Scientist: What surface of the target does this nanobody cover?

Colleague: A mostly helical face of a diguanylate cyclase domain-containing protein from Carnobacterium maltaromaticum, along with neighbouring loops. It mixes charged, polar and hydrophobic side chains. All the structures and binding outcomes we discuss are computed, and none is measured.

Scientist: The target sequence is IIRGVRRCPSLVINSGNSGYKEDAQVFMSTSRRFNLPVTMVVIQVKHWNELQRMLSEDQISAVIGRVTSTMKQAIRDNDILYVLERENLTWGLLLFTDQAGARVVTERIKEFFEESISDFSAKNQVQIEIKSGAAEYVQETIKSPYDFVEAAIKELEYDV

The starting nanobody is EVQLVESGGGLVQAGGSLRLSCAASGSTFGLIFKRWYRQAPGKQRELVASIDGDGYTFYVDSVKGRFTISRDNAENTLYLQMNSLKPEDTAVYYCWDWDSDSYPADYWGQGTQVTVSS

A model of the two together, with the target as the first chain:
Amino acid sequence: IIRGVRRCPSLVINSGNSGYKEDAQVFMSTSRRFNLPVTMVVIQVKHWNELQRMLSEDQISAVIGRVTSTMKQAIRDNDILYVLERENLTWGLLLFTDQAGARVVTERIKEFFEESISDFSAKNQVQIEIKSGAAEYVQETIKSPYDFVEAAIKELEYDV
Amino acid sequence: EVQLVESGGGLVQAGGSLRLSCAASGSTFGLIFKRWYRQAPGKQRELVASIDGDGYTFYVDSVKGRFTISRDNAENTLYLQMNSLKPEDTAVYYCWDWDSDSYPADYWGQGTQVTVSS
């Protein structure tokens, strides 16, 4: 169960009912059994509510599509992408890597997104940026998929 | 493992054109972003252009309107068409790939020299 998550009407990815929670549980147990590092990454668009007021529905869908496509292009088949609808639209990534590897992946996602959105941003005279937070799985402190996401949320960059 | 081989460089007069190619081999699972970089003598390597899997492109201001990045997925080849060349474009040009399979890593070709004479 993804508590506090509401689906964005215009976004459909990894949309199975088992979704993020069941996959995260598998990742966590895999990490324990095989001593493999697993990291949860969350991504949001900075100033999302302001952007929603400035852009049309079609333009917002384009932004969502660009974030989603950039993330899909940056991860492997074994890594998993989710949409978590919390108070703000949130993407979740489950990665088989440690926190250092996750940081490299997230910095690349930011770079690729900025490049892919640059013509859109110039045409519409808006600045569109994403922010991230990451938490490596720690058995002693992360007891549930909810805890795992919350640990990553706590590391999320602030809008400034 | 990804291997990248650039070709198509050479000496050209200002105002001329060149087309660079980059043949890619090996695994690129999950990574379809492609980039060209260049490095002028005494300068740091800089991004020139990029293309993603959906065909969205990016160019640095100094080459916009003159350079075109493209890819041929059937031939696994990346291209950079360079028109209206200026002496300032003189550099070694590198294609670039990215792999996040086991540990995220950049992959570089050996480079191809482009020299633009006045």

Numbering runs sequentially along each chain, with no antibody scheme. What does Tyr56Asn do in the binder's CDR2?

Colleague: It comes out far behind the starting design in the prediction. Tyr56 lies against the target's Arg66 and Ser116 and hydrogen bonds to that arginine. With asparagine, the binder has no reliable placement. The shorter side chain probably cannot replace the ring's broad contact.

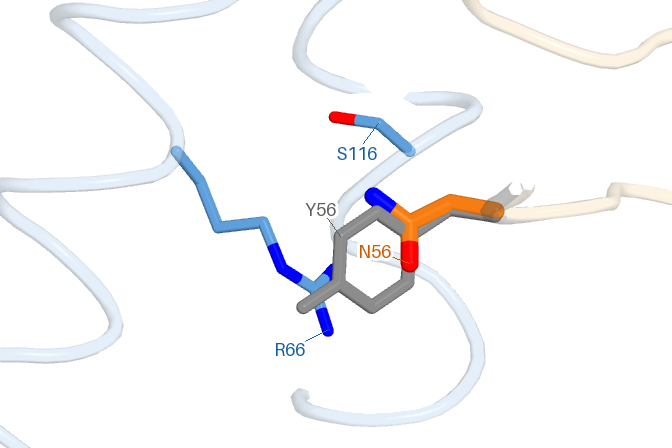
Tyr56Asn overlaid on the earlier pose near target Arg66 and Ser116, with the old side chain gray, the new one orange and target residues blue. Only one of the repeated predictions is pictured each time, with dashes for its possible hydrogen bonds; only those that persist from model to model count as bonds in the text.

Scientist: What about Ile32Asp, in CDR1?

Colleague: That is a large predicted loss. Ile32 rests against the target's Gln73, while the mutant's position on the target is uncertain. Aspartate offers less nonpolar surface, and taking water away from its charge may be costly.

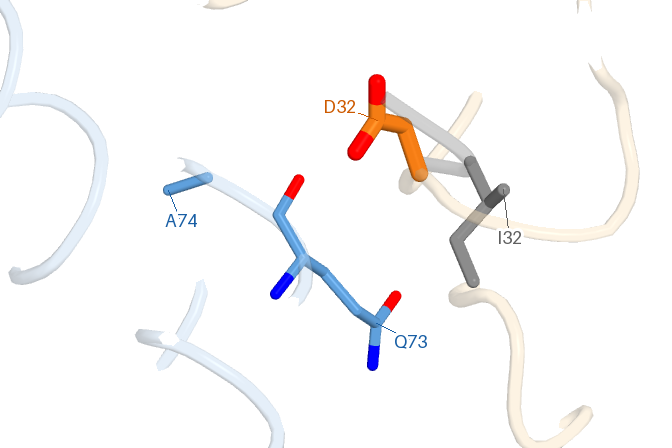
Ile32Asp overlaid on the earlier pose beside target Gln73 and Ala74.

Scientist: And Phe58Lys, in CDR2?

Colleague: It ranks far lower. Phe58 covers the target's Glu115 and Ser118. Lysine could in principle pair with the glutamate, but no dependable binding mode emerges. A flat ring seems to suit this patch better than a flexible, charged chain.

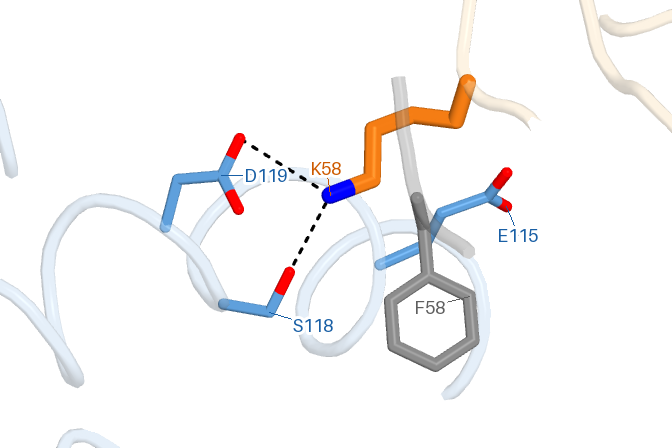
Phe58Lys with target Glu115, Ser118 and Asp119.

Scientist: How does Leu31Ile fare in CDR1?

Colleague: It is about level in the prediction, so the starting sequence remains the best design so far. Leu31 only grazes the target's Gln73, and isoleucine makes no consistent contact. Exchanging similar side chains at the rim apparently matters little.

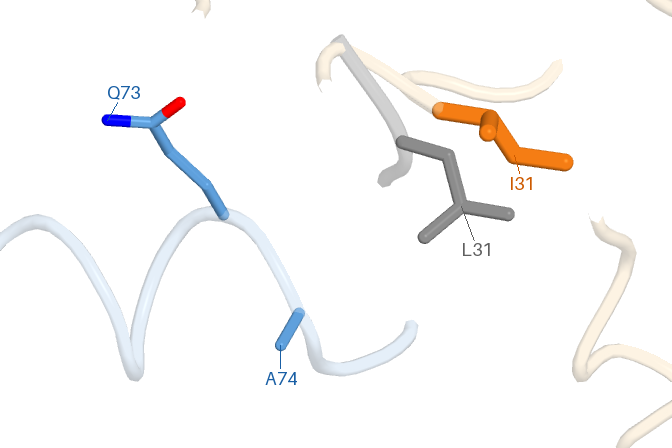
Leu31Ile near target Gln73 and Ala74.

Scientist: What happens with Asp106Trp, in CDR3?

Colleague: It underperforms badly in silico. Asp106 forms a salt bridge with the target's Arg108, and the mutant has no clear pose. Tryptophan can stack against arginine, but here the lost charge pairing, the added bulk or both probably outweigh that possibility.

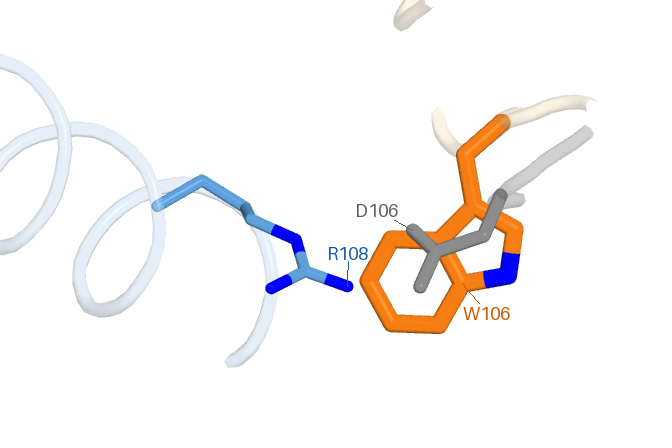
Asp106Trp overlaid on the earlier pose beside target Arg108.

Scientist: Back in CDR2, what does Phe58Thr give?

Colleague: A large predicted loss. The ring's contact with the target's Glu115 and Ser118 gives way to an uncertain complex. Threonine is small and uncharged, which suggests that the trouble with lysine goes beyond its charge.

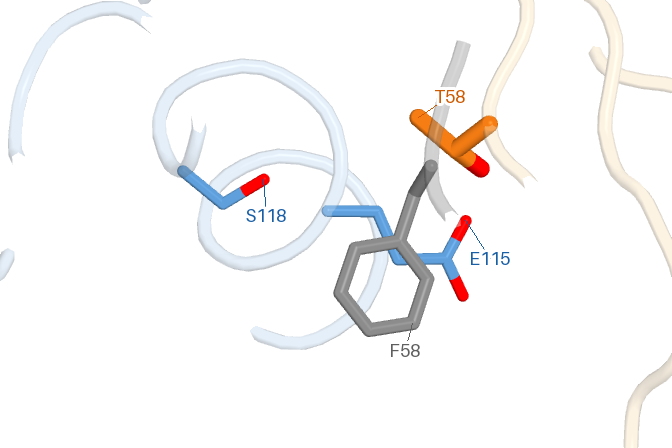
Phe58Thr with target Glu115 and Ser118.

Scientist: Suppose Asp54Ile and Phe58Leu come together in that loop?

Colleague: The pair comes out far behind in the prediction. Asp54 hydrogen bonds to the target's Ser69, which an isoleucine side chain cannot do. Leucine keeps position 58 hydrophobic but lacks the flat face that covers the target's Glu115 and Ser118. The mutant cannot be placed with confidence, and either edit could be responsible.

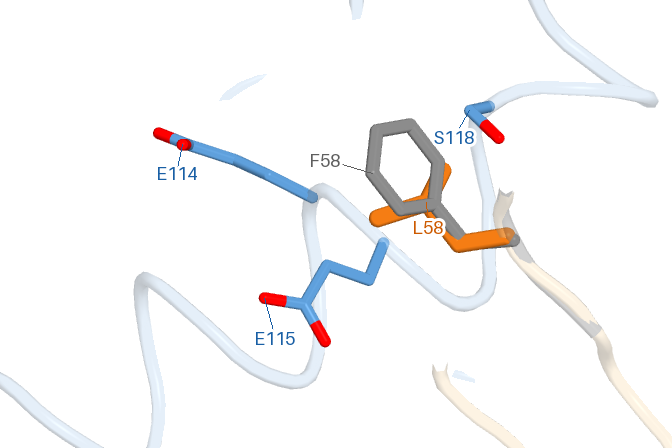
Phe58Leu overlaid on the earlier pose near target Glu114, Glu115 and Ser118.

Scientist: And Phe58Gln on its own?

Colleague: It ranks far lower, with no trustworthy pose. Glutamine could offer hydrogen bonds to the target's Glu115 or Ser118, where phenylalanine simply packs. Taken together, the edits here suggest that a polar patch can still prefer an aromatic cover, perhaps because glutamate also has a nonpolar stem.

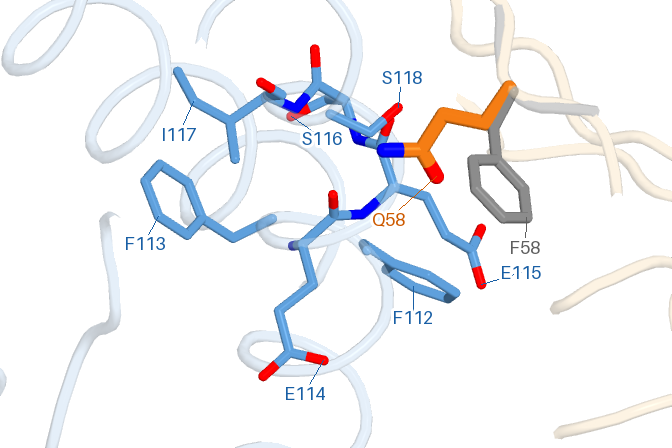
Phe58Gln overlaid on the earlier pose along the target stretch from Phe112 to Ser118.

Scientist: What about Leu31Ile with Gly53Lys, in CDR1 and CDR2?

Colleague: That mutant underperforms in silico, and its placement is unreliable. In the starting design, Leu31 brushes the target's Gln73 and the backbone of Gly53 hydrogen bonds to it. Since Leu31Ile alone changes little, lysine is the likelier cause. Its charge or its backbone preferences may disturb the loop, though the contacts do not say which.

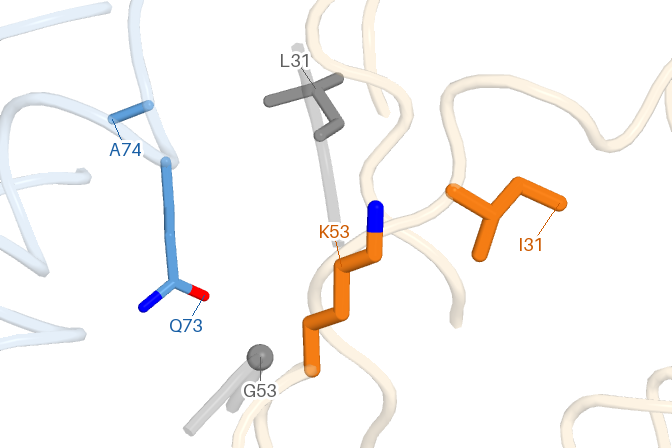
Gly53Lys and Leu31Ile near target Gln73 and Ala74.

Scientist: How does Asp52Asn do, one position earlier in CDR2?

Colleague: It comes out ahead in the prediction and becomes the best design so far. Asp52 sits against the target's Gln73, whereas Asn52 only skims Gln73 and Ser116. Elsewhere, the binder's Tyr103 gains contact with the target's Arg76 and Val105, and its Tyr56 loses the hydrogen bond to Arg66, so that bond appears dispensable. The local contacts do not explain the gain. Removing a charge that has no salt-bridge partner on the target, while keeping nearly the same shape, may help.

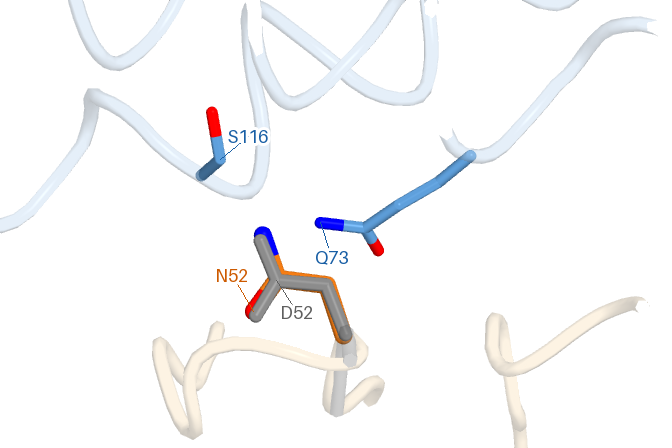
Asp52Asn with target Gln73 and Ser116.

Scientist: With Asn52 in place, what do Trp98Glu and Asp101Gly do in CDR3?

Colleague: Together they give a large predicted loss. The binder's Trp98 lies against the target's Arg108 and Phe112, while its Asp101 lightly touches Arg76 and Asp77. No convincing pose survives the edits. Glutamate might pair with an arginine but gives up the broad indole surface, and glycine may loosen the loop. I suspect the lost tryptophan, though neither edit is isolated.

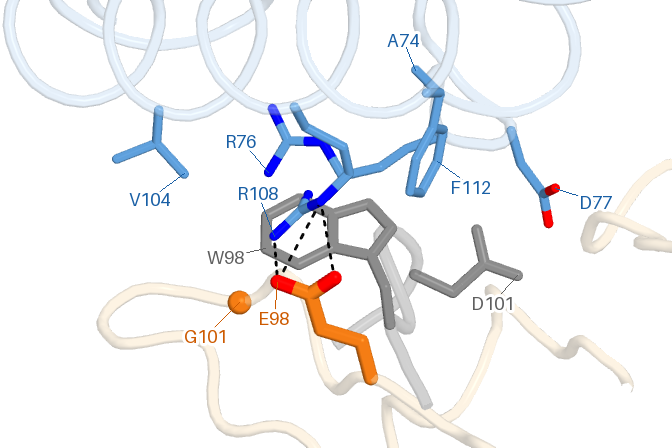
Trp98Glu and Asp101Gly with target Ala74, Arg76, Asp77, Val104, Arg108 and Phe112.

Scientist: And Ser50Tyr, at the start of CDR2?

Colleague: It ranks far lower than the best design so far. Ser50 hydrogen bonds to the target's Glu115. In the mutant the binder sits differently, with Tyr50 contacting the target's Ser69 and Gln73 and hydrogen bonding to Ser69. The ring probably does not fit where serine does, and new contacts in another pose need not make up for the original ones.

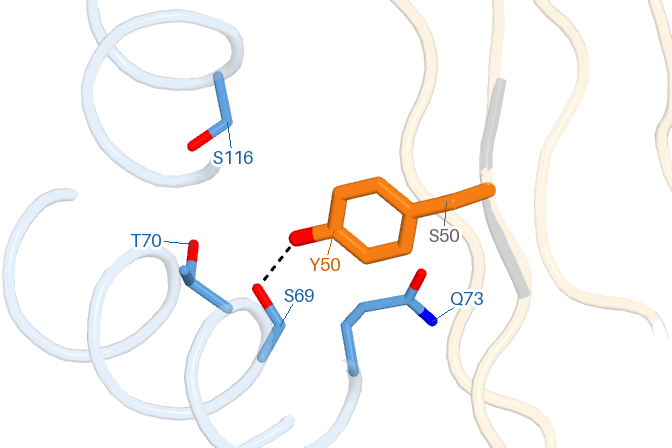
Ser50Tyr, with the old binder overlaid on the new pose, near target Ser69, Thr70, Gln73 and Ser116.

Scientist: What about Gly53Tyr in CDR2 together with Pro104Tyr in CDR3?

Colleague: That mutant outperforms in silico and is now the best design so far. Tyr53 keeps the backbone hydrogen bond to the target's Gln73 and adds packing against it. The binder's Pro104 contacts the target's Val104. Tyr104 does too, but also lies against the target's Gly101 and hydrogen bonds to its backbone, which glycine leaves accessible by having no side chain. The binder's Asp101 also gains a backbone hydrogen bond with the target's Arg76. This comparison alone cannot divide the credit between the tyrosines.

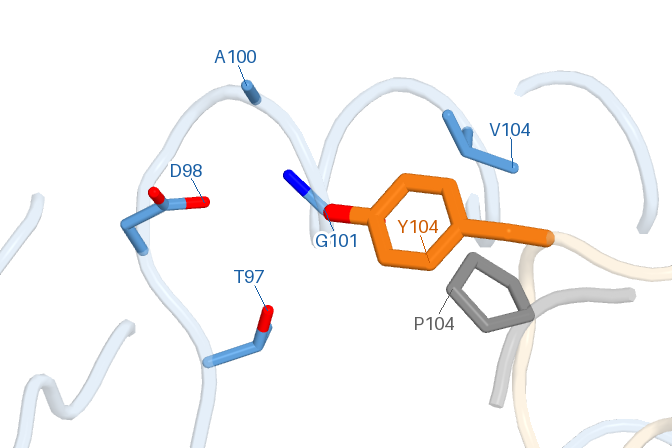
Pro104Tyr with target Thr97, Asp98, Ala100, Gly101 and Val104.

Scientist: What does Tyr53Gly do to that design?

Colleague: It brings a predicted gain, making this the best design so far. The ring's packing on the target's Gln73 disappears, while the backbone hydrogen bond stays. Glycine may let the loop adopt its shape with less strain than tyrosine or lysine allows. This mutant differs from the Asp52Asn design only by Pro104Tyr, so that edit accounts for the predicted gain between them.

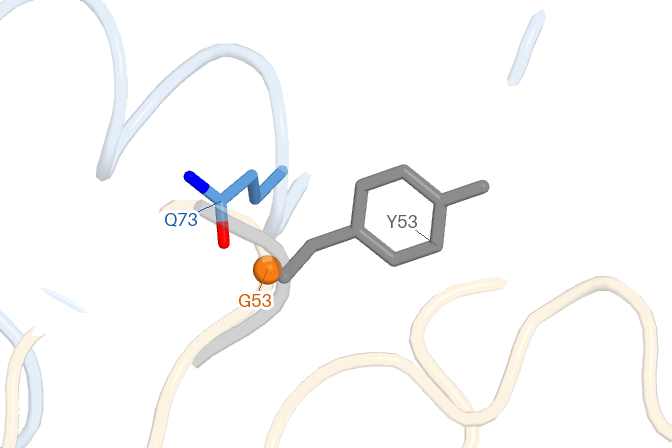
Tyr53Gly beside target Gln73.

Scientist: And Asp54Leu in CDR2 with Tyr104Pro in CDR3?

Colleague: They come out far behind in the prediction, leaving the pose unresolved. Leucine cannot make the hydrogen bonds that Asp54 now forms with the target's Ser69 and Gln73. Proline gives up the tyrosine's hydrogen bond to the target's Gly101, and its ring offers less surface near the target's Val104. Earlier designs hold their pose with proline, so Asp54Leu probably contributes, although it never appears alone.

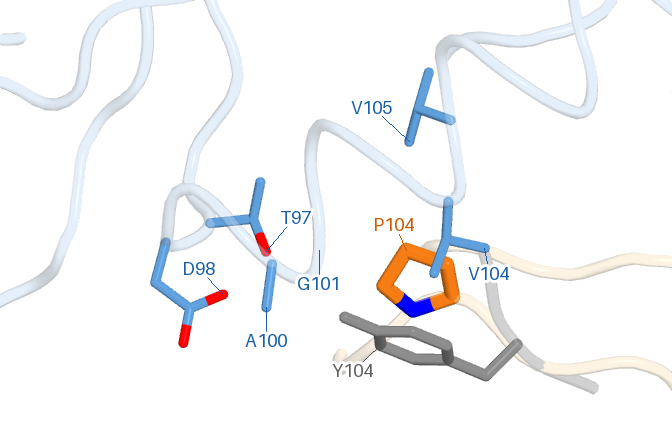
Tyr104Pro with target Thr97, Asp98, Ala100, Gly101, Val104 and Val105.

Scientist: Which design is best overall?

Colleague: The one carrying Asp52Asn and Pro104Tyr, with glycine restored at position 53. It ranks far higher than the start and has a confidently predicted interface.

Its sequence is EVQLVESGGGLVQAGGSLRLSCAASGSTFGLIFKRWYRQAPGKQRELVASINGDGYTFYVDSVKGRFTISRDNAENTLYLQMNSLKPEDTAVYYCWDWDSDSYYADYWGQGTQVTVSS

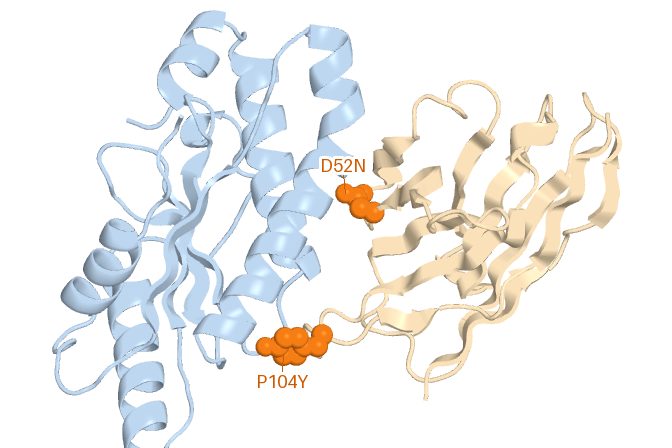
The final complex, with the target pale blue, the binder pale orange and the side chains that differ from the start as orange spheres.

Scientist: So what does this target want from a binder?

Colleague: The predictions favor aromatic cover combined with well-placed polar groups. The binder's Phe33, Trp96 and Trp98 gather on the target's Phe112, its Tyr56 covers Arg66 and Ser116, and its Phe58 covers Glu115 and Ser118. Its Tyr103 reaches the target's Arg76, Asp79, Thr97 and Val105, while tyrosine at binder position 104 supplies both packing on Val104 and a hydrogen bond to the Gly101 backbone.

Around the target's Gln73, the preferred binder residues are a hydrophobic Ile32, a neutral Asn52, a flexible Gly53 and, less certainly, a hydrogen-bonding Asp54. The binder's small Ser50 meets the target's Glu115, its Arg35 pairs with Glu111 and Glu115, and its Asp106 pairs with Arg108. Of these, Phe33, Arg35, Trp96 and Tyr103 are never varied, so their case rests on contacts alone.

The predictions discourage replacing the binder's rings at 56 and 58 with polar side chains, putting aspartate at 32, adding bulk at 50 or 53, and trading the salt bridge at 106 for tryptophan.